# Side-chain replacements in a nanobody designed against a RelE/StbE family toxin

The target was a type II toxin-antitoxin system mRNA interferase toxin of the RelE/StbE family, from the Patescibacteria group.

Target sequence: MHLRTLTVRLKMSSIKSKRIEFTNLFNKQRDSAPLDVKIAFRDALELFLEHPTHAALRNHTLAGKYAGVHSIDVTADWRALYRKESEQIIFVALGTHAELYG

Starting nanobody, numbered sequentially like the target: QVQLQESGGGLVQAGGSLRLSCAASGQTSSLRHIGWFRQAPGKEREFVALIYLSFDDTYYADSVQGRFTISRDNAETTVYLQMNSLKPEDTAVYYCAAATYQAGGRVGDFDYWGQGTQVTVSS

Co-folded model of the target and the binder:
């Protein structure tokens, strides 16, 4: 059972919750990430679903070329990027700070 | 406090199968995930498999992907490791480990460990 199936389950869990979607790029980046980063993202996702503004996530909007994109911390160096839409949250990139912003 | 007890280890011929069990007791309602690690003589403890209790999603080390399956019994906090197509290099002491839900938690630090069960795969 992989995270790709979570979208359906999460949609059914709350009348106010949004669907969680993952782009093909995000899934490729996650599949190629080190195992400890895959697990760290899964932990960050669990926290995000319960407390999206929790301080440990450092959830914030980005500026410039990433306007409208949000960032959460996965590890000290790894970040997950998402877009927030009316009916869904779409994770669009996973990478190190250097890979995403460098 | 959480206590973990492994069972099901033993001697098996290569190509064979074995099922390990990890029974969790105590304050189990706060557990976030339960996993298996193994340690062969002279080697560091290595990750084998992990299951998250919220959605039963699973993660595997590359060396066991496709051969091992982690699952759990929803009625009890018991986690299973089905080990198929066993190889001599799977010989190790297998440890069950569990982590509690923690705000701000990061990489899977495991709070609780069992005492281990020996698995020996003969050629």
């Amino acid at each position: 059972m992989h995270l790709r199936t979570l979208t359906v389950r999460l949609k059914m869990s709350s009348i106010k919750s949004k669907r969680i979607e993952f782009t093909n790029l995000f899934n490729k980046q996650r599949d190629s990430a080190p195992l400890d980063v895959k697990i760290a993202f899964r932990d960050a996702l669990e926290l995000f679903l319960e407390h999206p503004t929790h301080a440990a996530l450092r959830n914030h909007t980005l500026a410039g070329k990433y306007a409208g994109v949000h960032s959460i911390d996965v590890t000290a160096d790894w970040r997950a990027l998402y877009r927030k839409e009316s009916e869904q949250i779409i994770f669009v990139a996973l990478g190190t700070h250097a890979e995403l912003y460098g | 406090q959480v206590q973990l007890q492994e069972s099901g280890g033993g001697l098996v011929q290569a190509g064979g199968s074995l099922r390990l069990s990890c029974a969790a007791s105590g304050q189990t309602s706060s557990l976030r995930h339960i996993g298996w690690f193994r340690q062969a003589p002279g080697k560091e403890r290595e990750f084998v498999a992990l299951i998250y209790l919220s959605f039963d999603d699973t993660y595997y080390a590359d060396s066991v992907q496709g051969r091992f399956t982690i699952s759990r019994d929803n009625a009890e906090t018991t986690v299973y490791l089905q080990m198929n197509s066993l190889k001599p290099e799977d010989t190790a002491v297998y440890y069950c480990a569990a982590a509690t839900y923690q705000a701000g938690g990061r990489v899977g630090d495991f709070d609780y460990w069992g005492q281990g069960t020996q698995v020996t795969v003969s050629s």

All structures and binding effects described here were computed, and only experiments could confirm them.

## Gly104Pro and Arg106Gly

The CDR3 replacements Gly104Pro and Arg106Gly were predicted to be severely damaging. In the starting design, which served as the template, Gly104 only grazed the target's His54, and Arg106 had no lasting partner. The mutant could not be placed reliably on the toxin, a loss that such sparse contacts did not explain. Proline restricts a backbone and glycine loosens it, so the loop may have changed shape.

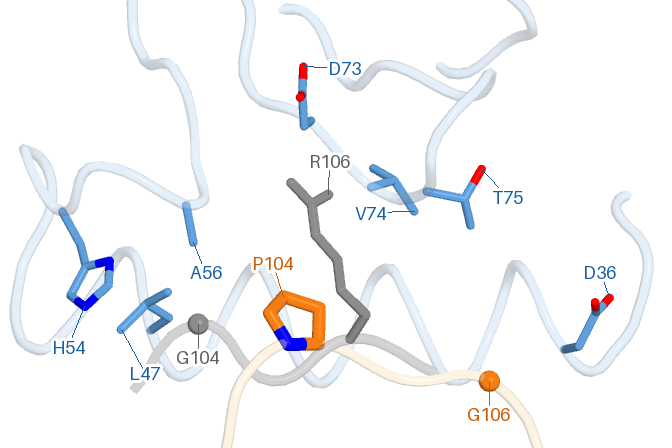
Gly104Pro and Arg106Gly are overlaid on the template's pose near target His54, Asp73 and Val74, with old side chains gray, new ones orange and target residues blue. In every panel, a dashed line is a polar contact in that particular model; the description keeps to bonds found in a majority of the models.

## Tyr52Thr and Arg106Glu

With Tyr52Thr in CDR2 and Arg106Glu in CDR3, the modelled interface deteriorated sharply. The template's Tyr52 lay against the target's Arg42 and Asp43 and formed hydrogen bonds with Asp43 and the backbone of Ile39. No dependable binding mode emerged for the mutant. Threonine keeps a hydroxyl but lacks the ring that carries it outward, so it probably fell short of these partners. The charge reversal at 106 may also have contributed.

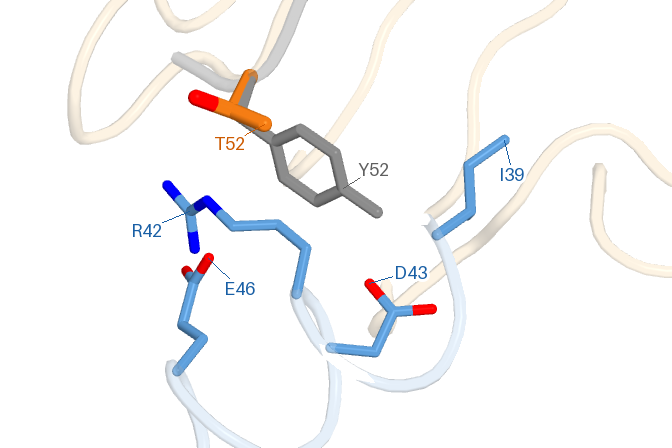
Tyr52Thr is superimposed on the template's pose beside target Ile39, Arg42 and Asp43.

## Ser54Thr, Asp57Glu and Arg106Asp

A mutant combining Ser54Thr and Asp57Glu in CDR2 with Arg106Asp in CDR3 underperformed badly in silico. Both CDR2 residues had engaged the target's Arg42, Ser54 through a hydrogen bond and Asp57 through a salt bridge. The mutant's position was uncertain even though it preserved the hydroxyl and the carboxylate. An added methyl branch or a longer acid may have upset the geometry around Arg42. However, every mutant so far had also lost Arg106, so an indirect role for that residue remained possible.

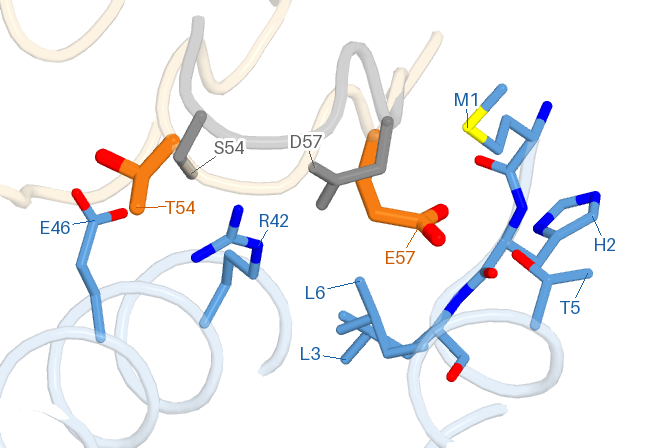
Ser54Thr and Asp57Glu are overlaid on the template's pose near target Leu3, Arg42 and Glu46.

## Ser54Arg and Tyr101Phe

Ser54Arg in CDR2, together with Tyr101Phe in CDR3, was computed to be favorable. Position 54 gave up its hydrogen bond to the target's Arg42, and the new arginine stretched along Glu46 and Leu49, forming salt bridges with Glu46 and Glu50. Arginine suits such a site because its aliphatic stem can cover a leucine while its charged tip meets neighboring acids.

Tyr101 had only brushed the target's Glu46, Leu47 and Glu50, whereas Phe101 settled against Glu46 and Leu47, perhaps because it had no hydroxyl to accommodate. Elsewhere, the nanobody's Asp57 gained contact with target Leu3, and its Phe55 left target Leu10. Either replacement could have supplied the benefit, and both entered the new template.

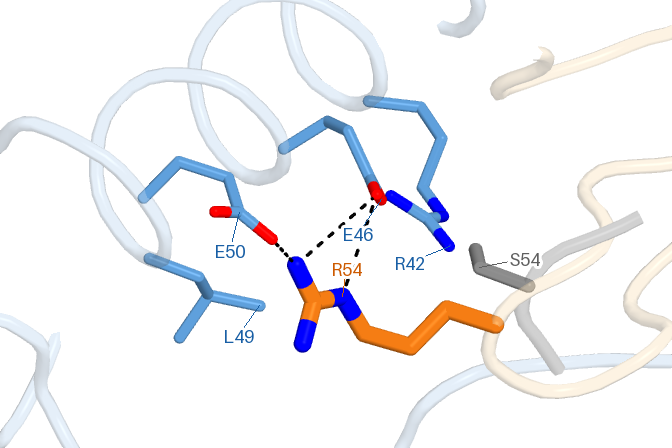
Ser54Arg is shown with target Arg42, Glu46, Leu49 and Glu50.

## Leu50Ile, Phe55Leu and Gly104Ser

Leu50Ile and Phe55Leu in CDR2, with Gly104Ser in CDR3, were expected to hurt binding considerably. In the template, Leu50 rested on the target's Ile39, Phe55 lay among Leu3, Leu6, Val8 and Leu49, and Gly104 skimmed His54. The mutant found no convincing orientation. Both CDR2 positions stayed hydrophobic, so any harm there probably came from shape: isoleucine branches closer to the backbone, and leucine offers less surface than phenylalanine. Serine, like proline earlier, may also have denied position 104 a conformation open to glycine.

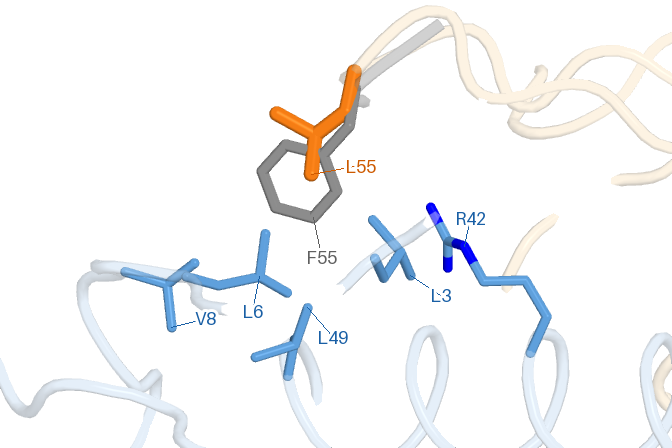
Phe55Leu is placed on the template's pose among target Leu3, Leu6, Val8 and Leu49.

## Arg32Thr, Tyr52Thr and Phe55Met

Combining Arg32Thr in CDR1 with Tyr52Thr and Phe55Met in CDR2 was computed to be highly unfavorable. Arg32 had leaned on the target's Glu46, Tyr52 had covered Arg42 and hydrogen-bonded to Asp43, and Phe55 had occupied the hydrophobic patch around Leu6. The mutant's placement was unresolved. It had lost a positive charge beside an acid and both aromatic rings, any of which could have mattered.

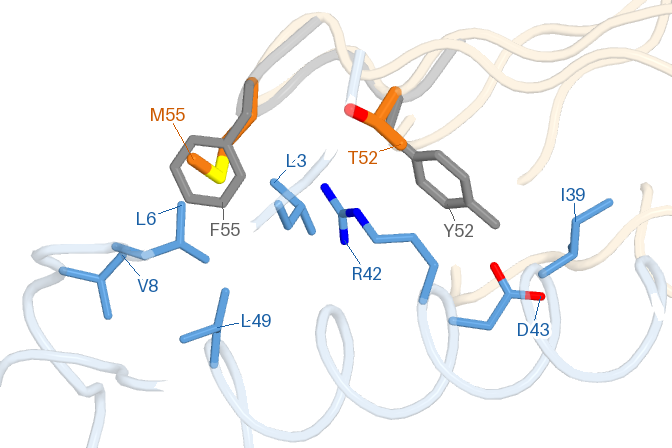
Tyr52Thr and Phe55Met are overlaid on the template's pose near target Leu6, Val8, Arg42 and Asp43.

## Tyr52His and Val107Ala

The pairing of Tyr52His in CDR2 with Val107Ala in CDR3 fell far behind the template in silico. Both original residues had touched the target's Asp43, Tyr52 also through a hydrogen bond, and the mutant yielded no trustworthy complex. Histidine is aromatic and can donate a hydrogen bond, but it is shorter than tyrosine. Together with the trimming of valine, this may have left Asp43 poorly covered.

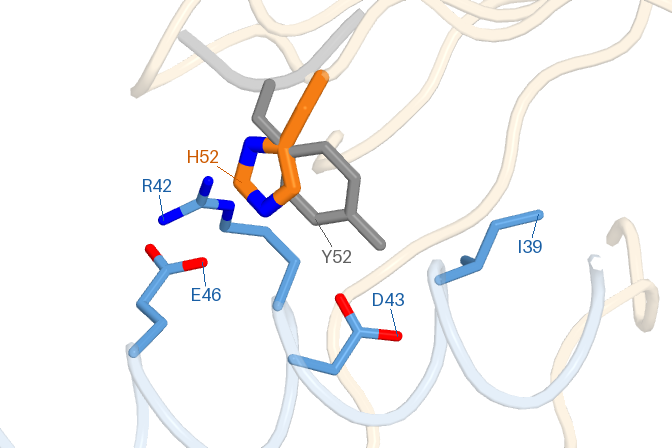
Tyr52His is shown beside target Ile39, Arg42, Asp43 and Glu46.

## Ile34Met and Val107Arg

The modelled interface improved with Ile34Met in CDR1 and Val107Arg in CDR3. Arg107 kept the contact that valine had made with the target's Asp43 and added a hydrogen bond to the backbone of Val74. A long, positive hydrogen-bond donor plausibly fitted this acidic neighborhood better than a short hydrocarbon. Position 34 had no persistent target contact before or after, although an effect of methionine within the nanobody could not be excluded. This mutant became the template.

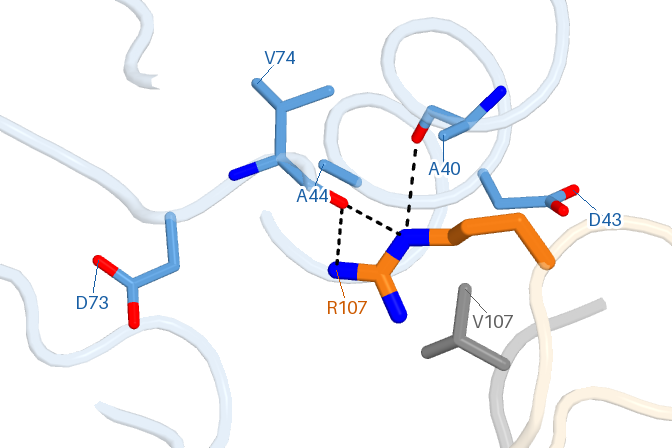
Val107Arg is shown near target Asp43, Asp73 and Val74, with the previous nanobody laid onto the new pose.

## Tyr52Val and Ala103Gly

Tyr52Val in CDR2 and Ala103Gly in CDR3 were together predicted to do substantial damage. Tyr52 had still been seated on the target's Arg42 and Asp43, while Ala103 made only glancing contact with His54. The mutant could not be positioned with any certainty. Valine offers neither tyrosine's reach nor a hydrogen bond to Asp43, which made it the likelier cause, though glycine may also have loosened CDR3.

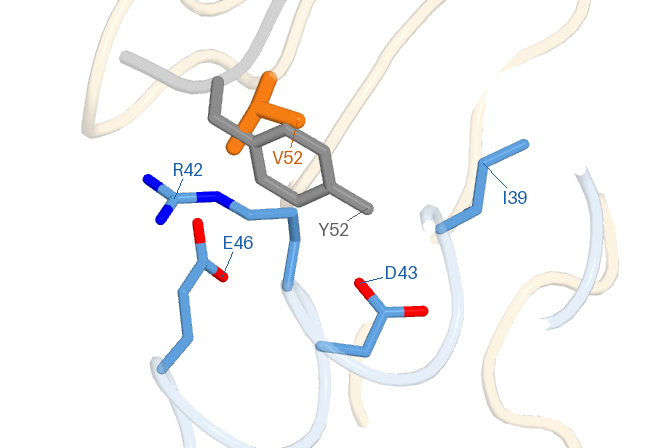
Tyr52Val is shown with target Ile39, Arg42 and Asp43.

## His33Ser, Thr100Val and Gln102Arg

A mutant carrying His33Ser in CDR1 and Thr100Val and Gln102Arg in CDR3 outperformed the template in silico. Gln102 had lacked a regular partner, but Arg102 lay against the target's Asp43 and formed a salt bridge with it. His33 had been marginally in touch with that aspartate and Ser33 was not, so the smaller residue may have made room for the arginine. Position 100 had no consistent target contact in either form.

The nanobody's Arg107 let go of target Asp43, its Phe55 left target Leu49, and its Phe101 renewed contact with target Glu46. The new charge pair was the most evident explanation for the gain, although it was not tested alone. All three replacements were carried forward.

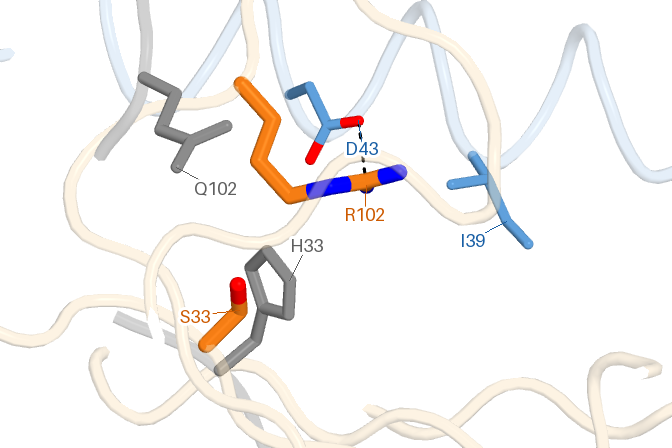
Gln102Arg and His33Ser are shown beside target Ile39 and Asp43.

## Arg54Gly and Arg102Gln

Arg54Gly in CDR2, with the reversion Arg102Gln in CDR3, was expected to hurt greatly. The replacements removed Arg54's salt bridges to the target's Glu46 and Glu50 and Arg102's to Asp43, and no clear binding mode remained. Earlier templates had been placed on the toxin without either arginine, so lost charge may not have been the whole cause. Glycine's flexibility, or the changed surroundings of Gln102, could have added to it.

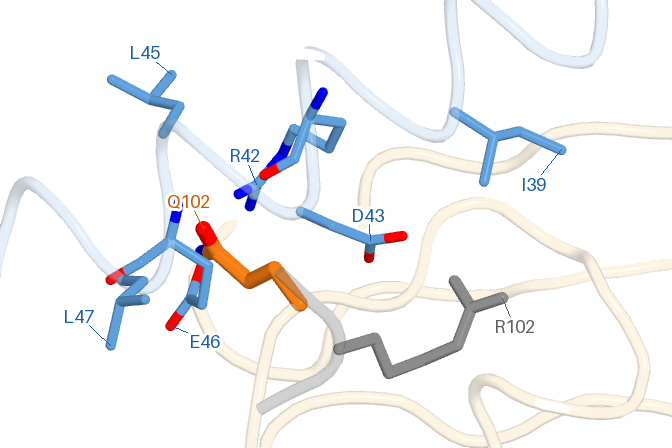
Arg102Gln is superimposed on the template's pose near target Ile39, Asp43 and Glu46.

## Arg32His, Asp57Gln and Arg102Lys

The modelled interface worsened drastically under Arg32His, Asp57Gln and Arg102Lys, one replacement in each CDR. In the template, Arg32 now formed a salt bridge with the target's Glu50, while Asp57 paired with Arg42 and Arg102 with Asp43. The mutant's orientation was indeterminate. Histidine is mostly uncharged at neutral pH and glutamine is neutral, so the pairings at 32 and 57 were probably weakened. Lysine kept the charge at 102, but its own effect was obscured by the other changes.

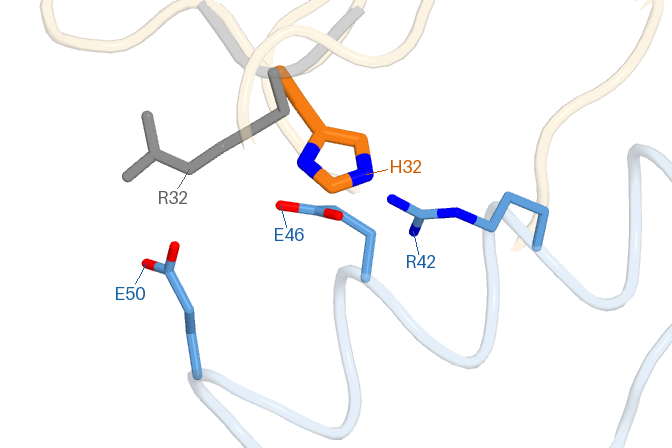
Arg32His is overlaid on the template's pose beside target Glu46 and Glu50.

## Asp57Thr and Tyr59Ala

Asp57Thr and Tyr59Ala, both in CDR2, were computed to be strongly unfavorable. Tyr59 had spread across the target's Leu35, Ile39 and Arg42, and Asp57 had met the charge of that same arginine. The mutant had no credible placement. Removing both the ring and the carboxylate probably deprived Arg42 of its partners and uncovered part of the adjoining hydrophobic surface.

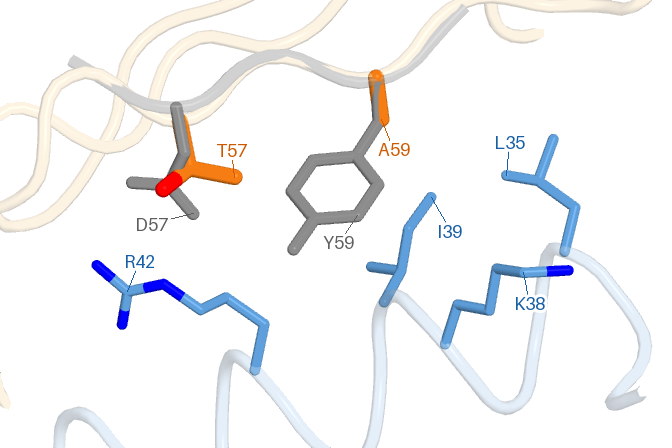
Asp57Thr and Tyr59Ala are laid onto the template's pose near target Leu35, Ile39 and Arg42.

## Tyr52Asn, Arg54Lys and Arg107Leu

In silico, Tyr52Asn and Arg54Lys in CDR2 with Arg107Leu in CDR3 underperformed by a wide margin. Tyr52 had hydrogen-bonded to the target's Asp43 and Ile39 backbone, Arg54 had bridged Glu46 and Glu50, and Arg107 had by now paired with Asp36. No reliable complex was obtained. Asparagine lacks tyrosine's reach, lysine's compact tip may span neighboring acids less easily than a guanidinium group, and leucine cannot form a salt bridge.

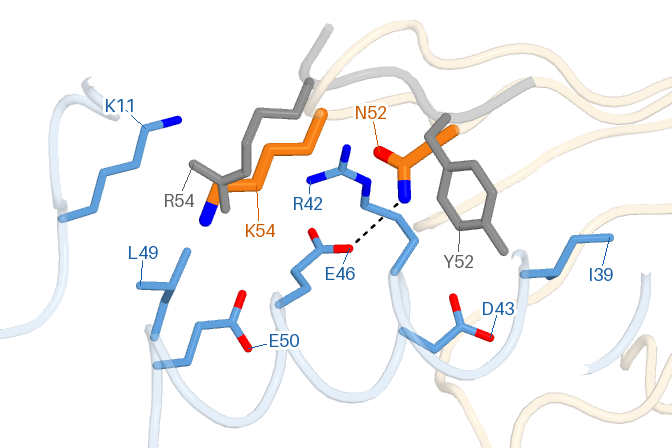
Tyr52Asn and Arg54Lys are shown with target Ile39, Asp43, Glu46 and Glu50.

## Arg32Phe, Phe101Lys and Arg102Leu

Arg32Phe in CDR1, with Phe101Lys and Arg102Leu in CDR3, was predicted to be very damaging. The arginines had paired with the target's Glu50 and Asp43, respectively, and Phe101 had nestled against Glu46, Leu47, Glu50 and His51. The mutant's location on the toxin was doubtful. Hydrophobic groups replaced the partners of acids, while a charge replaced the ring covering Leu47, suggesting that the placement of positive charge mattered more than its mere presence nearby.

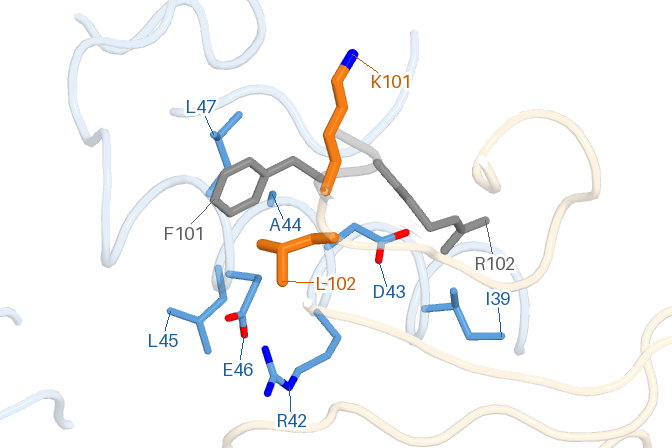
Phe101Lys and Arg102Leu are overlaid on the template's pose near target Asp43, Glu46 and Leu47.

## Asp57Thr and Arg102Ile

Asp57Thr in CDR2 and Arg102Ile in CDR3 were expected to hurt binding severely. Asp57 and Arg102 had formed salt bridges with the target's adjacent Arg42 and Asp43, and the mutant had no well-defined position. Neither short, branched, neutral side chain could reproduce those pairings, which probably accounted for the decline.

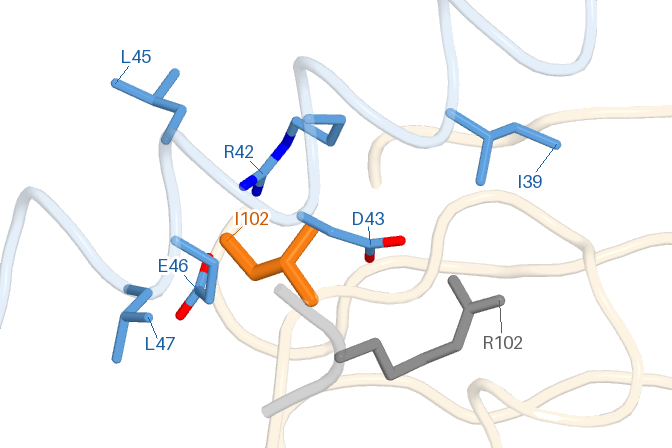
Arg102Ile is superimposed on the template's pose beside target Arg42, Asp43 and Leu47.

## What the predictions favored on this target

The best design carried His33Ser, Ile34Met, Ser54Arg, Thr100Val, Tyr101Phe, Gln102Arg and Val107Arg. It far outperformed the starting nanobody in silico, and its interface was modelled with confidence.

Final sequence: QVQLQESGGGLVQAGGSLRLSCAASGQTSSLRSMGWFRQAPGKEREFVALIYLRFDDTYYADSVQGRFTISRDNAETTVYLQMNSLKPEDTAVYYCAAAVFRAGGRRGDFDYWGQGTQVTVSS

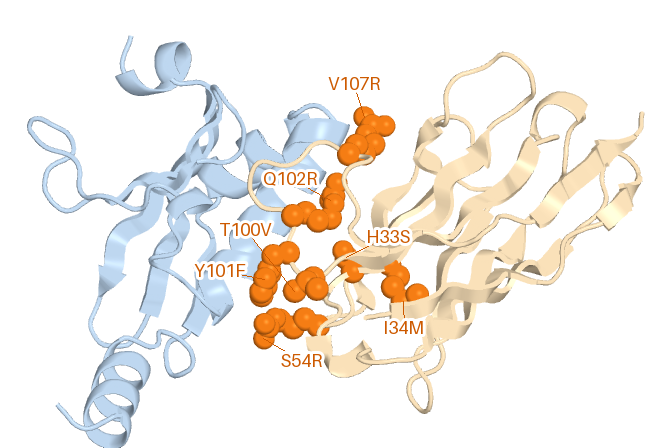
The whole final complex is shown with the target pale blue, the nanobody pale orange and the side chains that differ from the start as orange spheres.

The predictions favored a binder that matched the charges along the target's helical surface from Leu35 to Glu50. Its acids were met by nanobody arginines: Asp36 by Arg107, Asp43 by Arg102, and Glu46 and Glu50 by Arg54 and Arg32. The target's Arg42 was met by a short acid, Asp57.

Between the charges, the models favored rings and other hydrophobic side chains. The nanobody's Phe47, Leu50 and Tyr59 covered the target's Leu35 and Ile39 patch, while Phe101 and Ala103 covered Leu47. Tyr52 supplied both a broad ring and hydrogen bonds to the target's Asp43 and Ile39 backbone.

The changes to avoid, on these predictions, were shrinking Tyr52 or Tyr59, replacing Asp57, stripping the charge from the interface arginines, and putting a charge at 101. Mutants that altered Phe55, Gly104 or Arg106 also fared poorly, although none of these held a firm contact in the final model. Because every replacement came with others, these preferences were inferred from combinations, and were best supported where the pattern recurred, at nanobody positions 32, 52, 57 and 102.